The surface covered by this minibinder was a spread of loops, strands and helices, with exposed aromatic rings among acidic and basic side chains. It belongs to a nucleotidyl transferase of the AbiEii/AbiGii toxin family from Pseudomonadota.

Target: MTTGAQIRKMVKPLLERHDDLAMVGRFMVVKPIHHLRRGVYIDYCRTPRMFDPRTVVDILIPAKDPGSLGLGDFLTDPGIGYWDSTNPDAVERFFSLLEKKILPKLRSTTTFDQYQELAAYYRATAGYYDRQRFVEMLIATAKGDFELALSILEPQQDKQRYLTTIAPSFYPALLARDRIEIAKVLHEWEALAVQKCKLEKFWEPTPFPLELEGA

Starting binder, 92 residues: MKVTYEELKDLVEELDKDPDVHIKAVIEADIGDDGTYFAIELKVVTKKGVAQYKTSFKSSDVSLEEVENFIRRLIKLAESRGSSSIVSLSLS

Here is the predicted structure of the unmutated complex.
Amino acid sequence: MTTGAQIRKMVKPLLERHDDLAMVGRFMVVKPIHHLRRGVYIDYCRTPRMFDPRTVVDILIPAKDPGSLGLGDFLTDPGIGYWDSTNPDAVERFFSLLEKKILPKLRSTTTFDQYQELAAYYRATAGYYDRQRFVEMLIATAKGDFELALSILEPQQDKQRYLTTIAPSFYPALLARDRIEIAKVLHEWEALAVQKCKLEKFWEPTPFPLELEGA
Amino acid sequence: MKVTYEELKDLVEELDKDPDVHIKAVIEADIGDDGTYFAIELKVVTKKGVAQYKTSFKSSDVSLEEVENFIRRLIKLAESRGSSSIVSLSLS
């Protein structure tokens, strides 16, 4: 099982080359954090020196569990599967994969619209990844499309109960189109997720699209 | 109703005990009025190759045995030097 210390030692040259990267435990985050958590989760394997990285793009609302990984793919060392942290050639192949393909994609995925494009890509190309309607409702809310958010949520009574449990004012505020209360709840959810994920140092509180002039 | 999150997790852990096979899974549940849906991403590594697969299913439509049989098919695919790309497979 590759340790957190071994991971930090291995990735140090990569972090030195990219000032927008940081480690939070096993998670290599792309800075800054606004509304999306983007990065590479470097998971352990049963074999001590091996690691299994996975890309992550995720929304932070509603108060995301640190263990949830959102949209992404496992990264595979071709013909081998897992990556050997003690093999310099494997580490360089890993860095090359990140620098040439993965980081450009993560860096360019900064808005809710770009998140939705990525989700649609997985739905269209794989046919196996079913997009959760609950996440679509949350994004619609964040964008100020309350009619769409309500249309998604109206037939889902257990989701309505869940939202009432975690924020009693949310569903009533959505029904009332109360932009101020909705924004307050979204910011509270995001702050809690940031705390749970230990992202405070990299987080920049940013208005949701629903709060912007002309919305 | 048929398959639970804990049953899926336990199944993957049990199959991963084979020293010749390494299995990673990302399992997400979406609970709705008409039941629970699972989205599962699997990566299976053997001495001969790698197989990766993403799928989703309603928990009431699929038995635990059907999920196990599917994972064993992925293991066989990985053992035949299978593709590391995401492919379309049926759980039926």

Every structure and outcome here was computed, and nothing was measured. At the start, the binder's strands lay across target F74 and Y82, while its K24, E41, K43 and K54 paired with target D43, R54, D52 and D73, respectively. Each design added substitutions to the best binder so far, the incumbent.

In the V26->W + D30->N + K54->Y design, the predicted interaction was greatly weakened. No reliable placement emerged. Tryptophan may have crowded target R54 and F74, where valine had fitted, while the other substitutions removed charges paired with target K159 and D73.

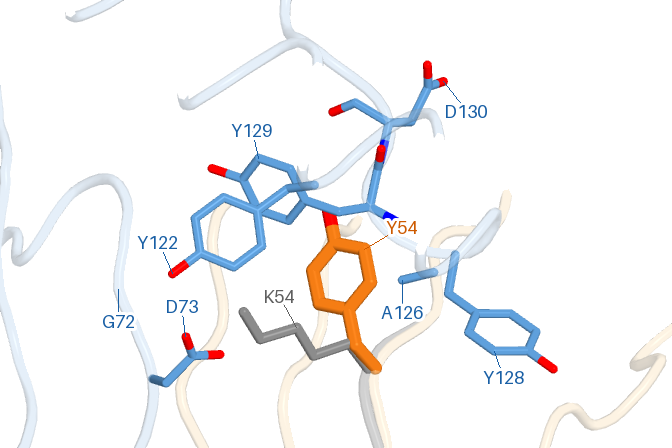
K54->Y overlaid on the earlier pose near target G72 and D73, with the old side chain gray, the new one orange and target residues blue. These views use one predicted model apiece and draw its polar contacts as dashes; only those that persist from model to model count as bonds in the text.

Built into the incumbent, D16->E + E41->D + S84->M roughly preserved predicted binding and was not kept. The shorter D41 still paired with target R54. The binder shifted, losing its grip on target R46 through position 16 while M84 met target Y44, perhaps an even trade.

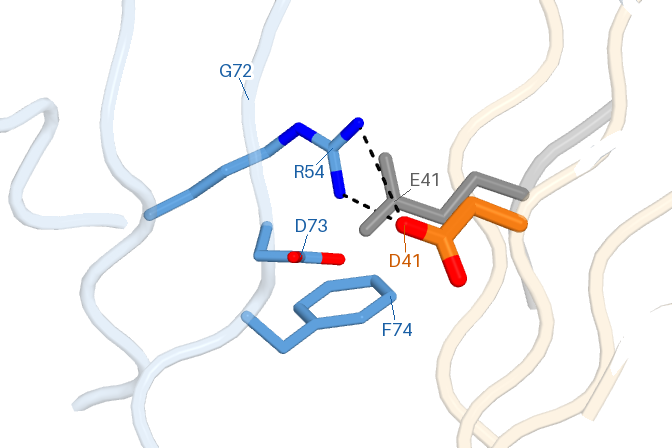
E41->D beside target R54, D73 and F74.

Relative to the incumbent, K2->L + K43->L + S84->H was predicted to favor complex formation, and all three were carried forward. L43 gave up lysine's polar network but still rested on target F74. In the shifted pose, binder H22 and K24 took over bonding to target D52, which may have made that lysine dispensable. L2 also reached target A126, and H84 hydrogen-bonded to target D43 and Y44.

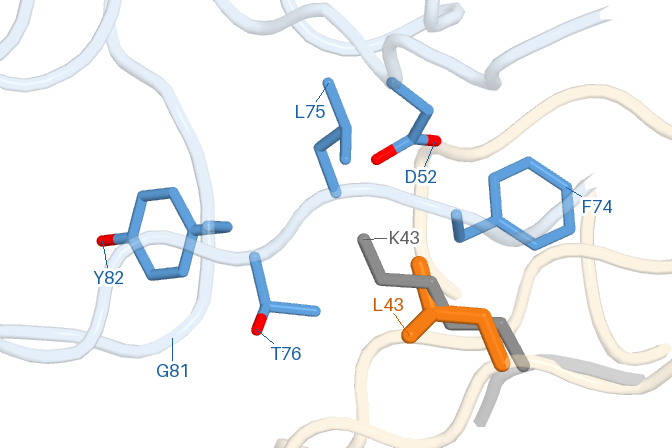
K43->L among target D52, F74, T76 and Y82.

With L2->Y + H22->A + Q52->F, the modelled interaction was much weaker. The complex had no dependable geometry. Alanine and phenylalanine could not supply the former hydrogen bonds to target D52 and the F74 backbone, a plausible cost.

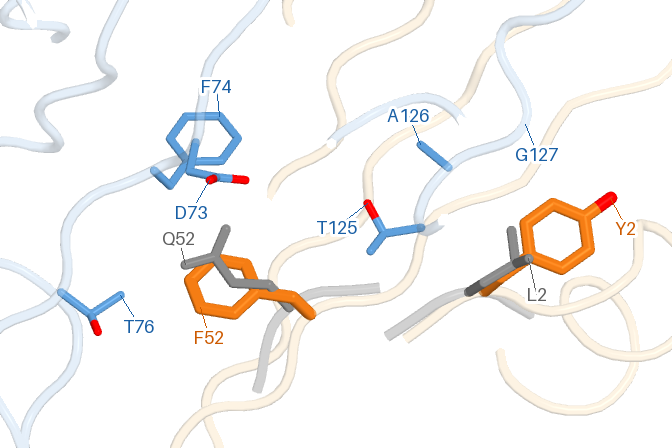
L2->Y and Q52->F with target F74, T76 and A126.

Adding E41->Q + K54->Y + S83->G tightened predicted binding and gave a new incumbent. Salt bridges became hydrogen bonds: Q41 engaged target R54, D73 and the G72 backbone, while Y54 bonded to target D73 and lay against A126. G83 made little contact. Tyrosine at 54 was thus acceptable here, despite its part in the first design.

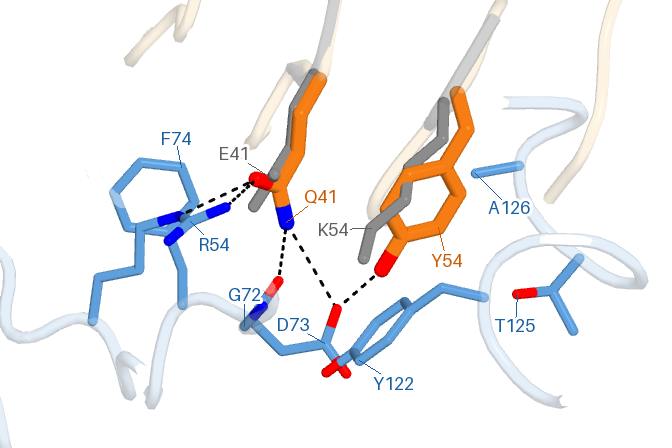
E41->Q and K54->Y near target R54, D73 and A126.

Against that incumbent, G32->S + Q41->E + S92->I seemed to favor the modelled complex and was adopted. E41 regained its salt bridge to target R54, and I92 put a hydrophobic side chain against target Y162. Either could explain the gain; S32 only grazed target D158.

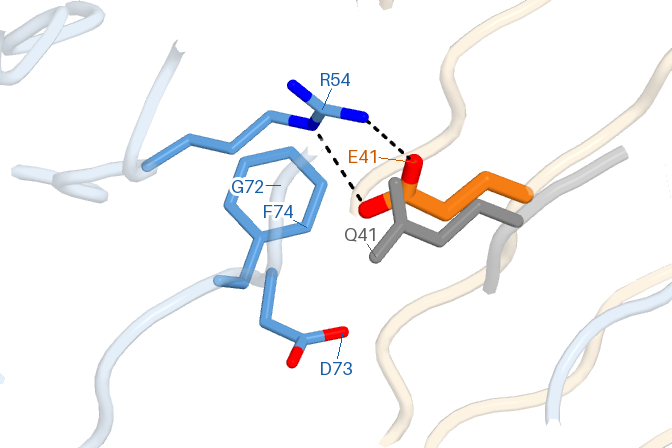
Q41->E beside target R54 and F74.

In the S32->A + V45->S + S88->N design, predicted binding fell sharply. Serine at 45 largely lost valine's packing against target G81 and Y82, a patch that probably prefers a nonpolar partner. N88 hydrogen-bonded to the target G67 backbone in place of D65, and binder E28 and D30 lost polar contacts.

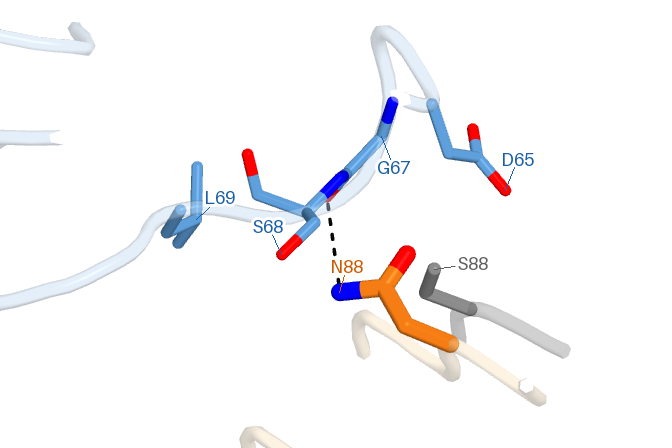
S88->N near target D65 and G67.

Introduced into the incumbent, L2->I + A39->Y + I86->V loosened predicted binding. The smaller V86 left target Y41 and D43 for L69, and I2 touched target T125 instead of G127. New packing between Y39 and target Y128 apparently did not compensate.

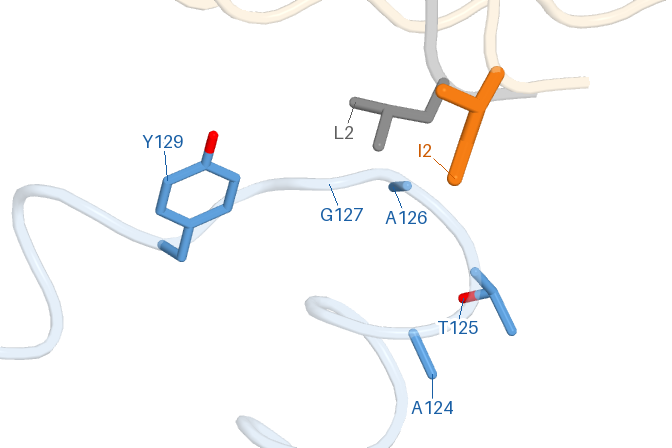
L2->I alongside target T125, A126 and G127.

Compared with the incumbent, L2->K + Y54->K + I92->E was predicted to disfavor the complex. K54 recovered its salt bridge to target D73 but sat near the positive target R54, and E92 let go of target Y162. Trading hydrophobic surface for charge may have cost more than it returned.

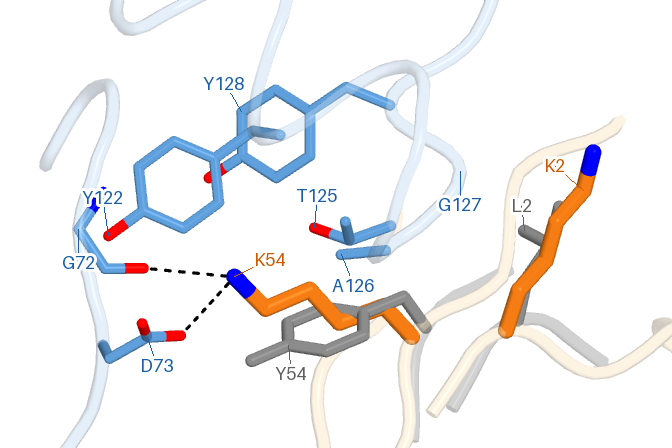
Y54->K and L2->K with target D73, A126 and G127.

In the Y54->K + H84->T + I86->S design, the computed interaction was far weaker. K54 again paired with target D73, but T84 lost target Y44, and S86 no longer covered target Y41 and D43. The smaller side chains probably left that target strand poorly engaged.

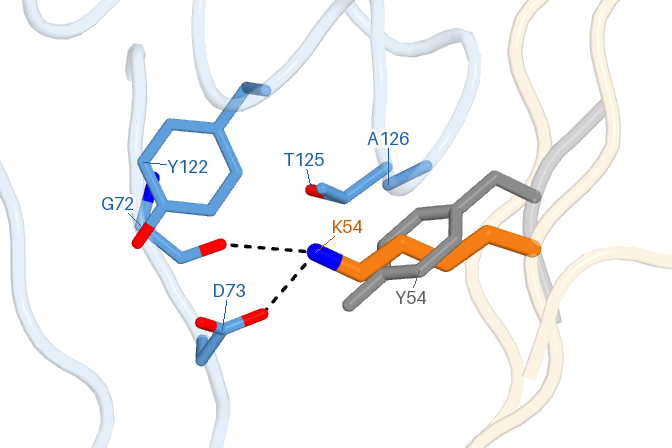
Y54->K near target G72, D73 and A126.

Placing K24->E + D34->S + L43->F in the incumbent severely loosened predicted binding. No trustworthy pose remained. Glutamate put negative charge where lysine had bridged target D43 and D52, making repulsion a likely cause. Losing D34's pairing with target R161, or adding bulk beside target F74, could also have mattered.

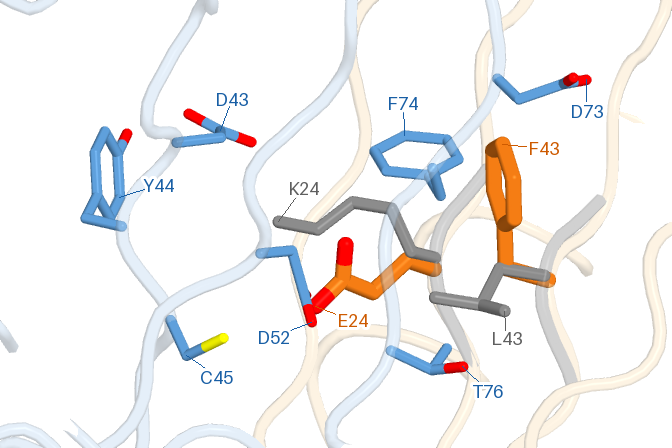
K24->E and L43->F overlaid on the earlier pose near target D43, D52 and F74.

Relative to the incumbent, H22->Y + E41->Q + I92->F appeared to disfavor the predicted complex. Y22 kept a hydrogen bond to target D52, and F92 added packing against target F134 and K159. However, Q41 had only a hydrogen bond to target R54, without the wider network seen in its earlier appearance, which may explain part of the drop.

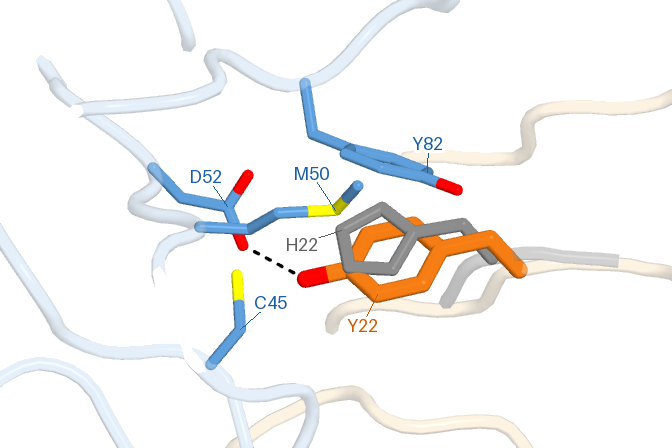
H22->Y among target C45, M50, D52 and Y82.

With L2->R + K24->M + L91->F, the modelled interaction was greatly weakened. M24 still touched target D43, D52 and F74 but formed no salt bridges, suggesting that filling this space was not enough without the charge. R2 also withdrew from target A126 and G127, while F91 stayed peripheral.

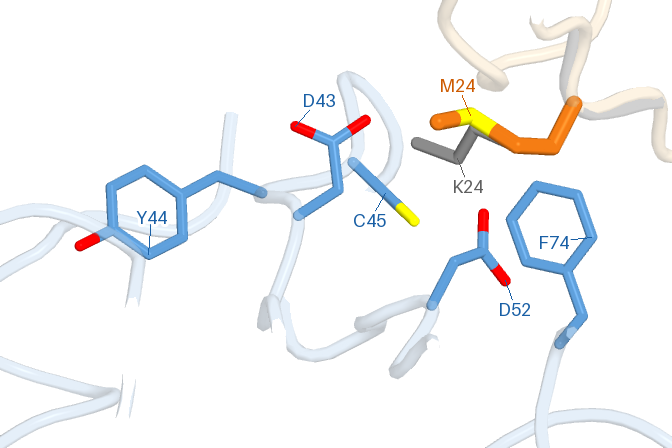
K24->M beside target D43, D52 and F74.

Built into the incumbent, E41->V + Q52->L + K58->D loosened predicted binding substantially. V41 and L52 both stayed against target F74, but the bonds to target R54 and the F74 backbone disappeared. Position 58 had no lasting contact either way, so the lost polar partners were the likelier cause.

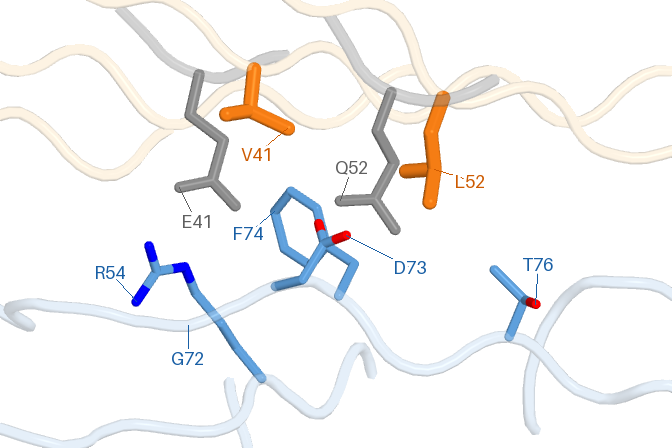
E41->V and Q52->L around target R54 and F74.

Set against the incumbent, E28->R + Y37->I + E41->K strongly disfavored the computed complex. The binder could not be placed with confidence. Both glutamates had paired with target arginines, R131 and R54, so reversing their charges probably brought repulsion. Isoleucine also lacked the hydroxyl available to Y37, which had bonded to the target D130 backbone.

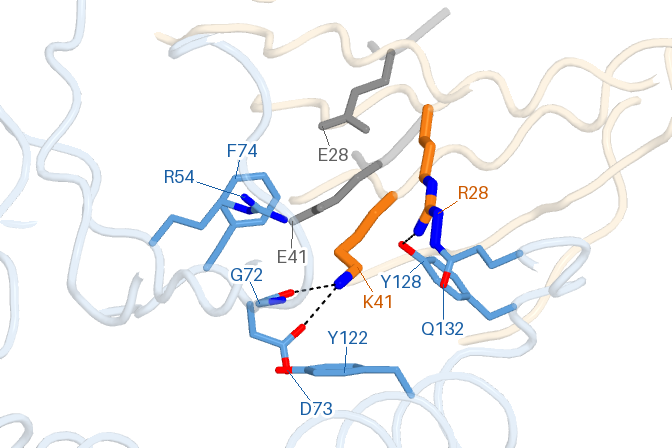
E28->R and E41->K with target R54, D73 and F74.

In the D34->G + Y54->M + E79->Q design, expected binding was much weaker. M54 kept target A126 but lost the hydrogen bond to D73, and the other substitutions erased salt bridges to target R161 and R46. These scattered polar losses may have added up.

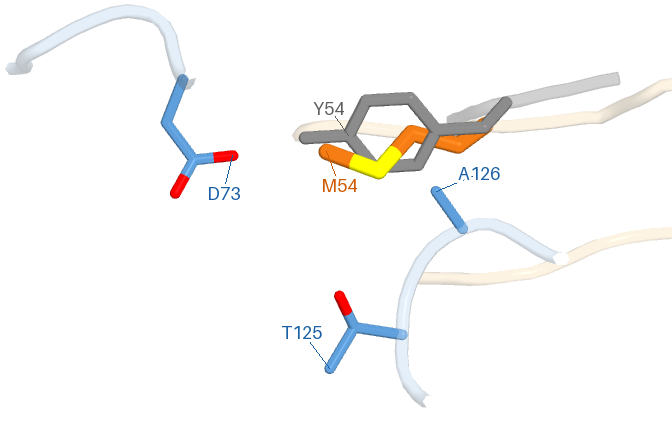
Y54->M near target D73 and A126.

Adding Y37->R + I86->L + L89->I to the incumbent loosened predicted binding by a wide margin. R37 traded a hydrogen bond to the target D130 backbone for packing against Y129. L86 retained target Y41 and D43, and position 89 had hardly been involved, so the local contacts did not fully explain so large a drop.

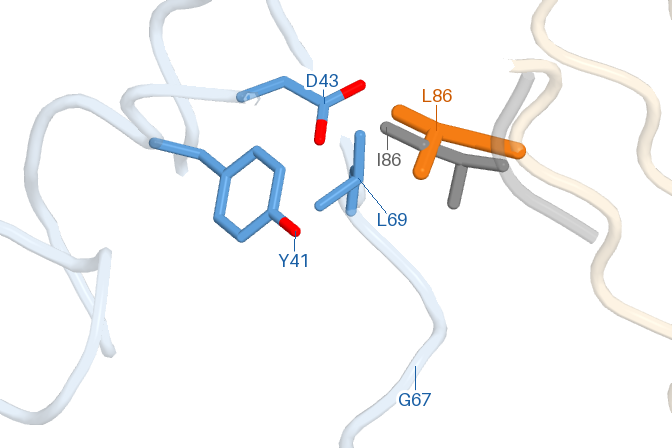
I86->L beside target Y41 and D43.

The best design overall came from G32->S + Q41->E + S92->I and was predicted to bind far better than the start. Its net changes were K2->L + G32->S + K43->L + K54->Y + S83->G + S84->H + S92->I.

Final binder: MLVTYEELKDLVEELDKDPDVHIKAVIEADISDDGTYFAIELLVVTKKGVAQYYTSFKSSDVSLEEVENFIRRLIKLAESRGGHSIVSLSLI

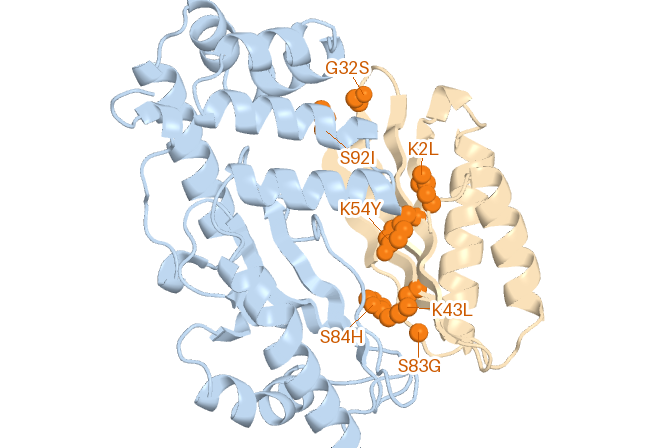
The final complex, with the target pale blue, the binder pale orange and side chains that differ from the start as orange spheres.

Because substitutions came in groups, the preferences at single positions remain inferences. The predictions favored matched charges: binder K24 between target D43 and D52, an acid at binder 41 facing target R54 (though glutamine served in one setting), and acids at binder 28, 34 and 79 facing target R131, R161 and R46. They favored compact hydrophobic residues at binder 26, 43 and 45 over target F74 and Y82, supported by binder L2, I86 and I92 on target A126, Y41 and Y162. Binder H22, Y37, Q52, Y54 and H84 each combined packing with hydrogen bonding.

The changes to avoid, by these predictions, were reversing the paired charges, shrinking binder 45, 84 or 86, placing large rings at binder 26, 43 or 52, and swapping a bonded polar side chain at binder 24, 41, 52 or 54 for one that could only pack.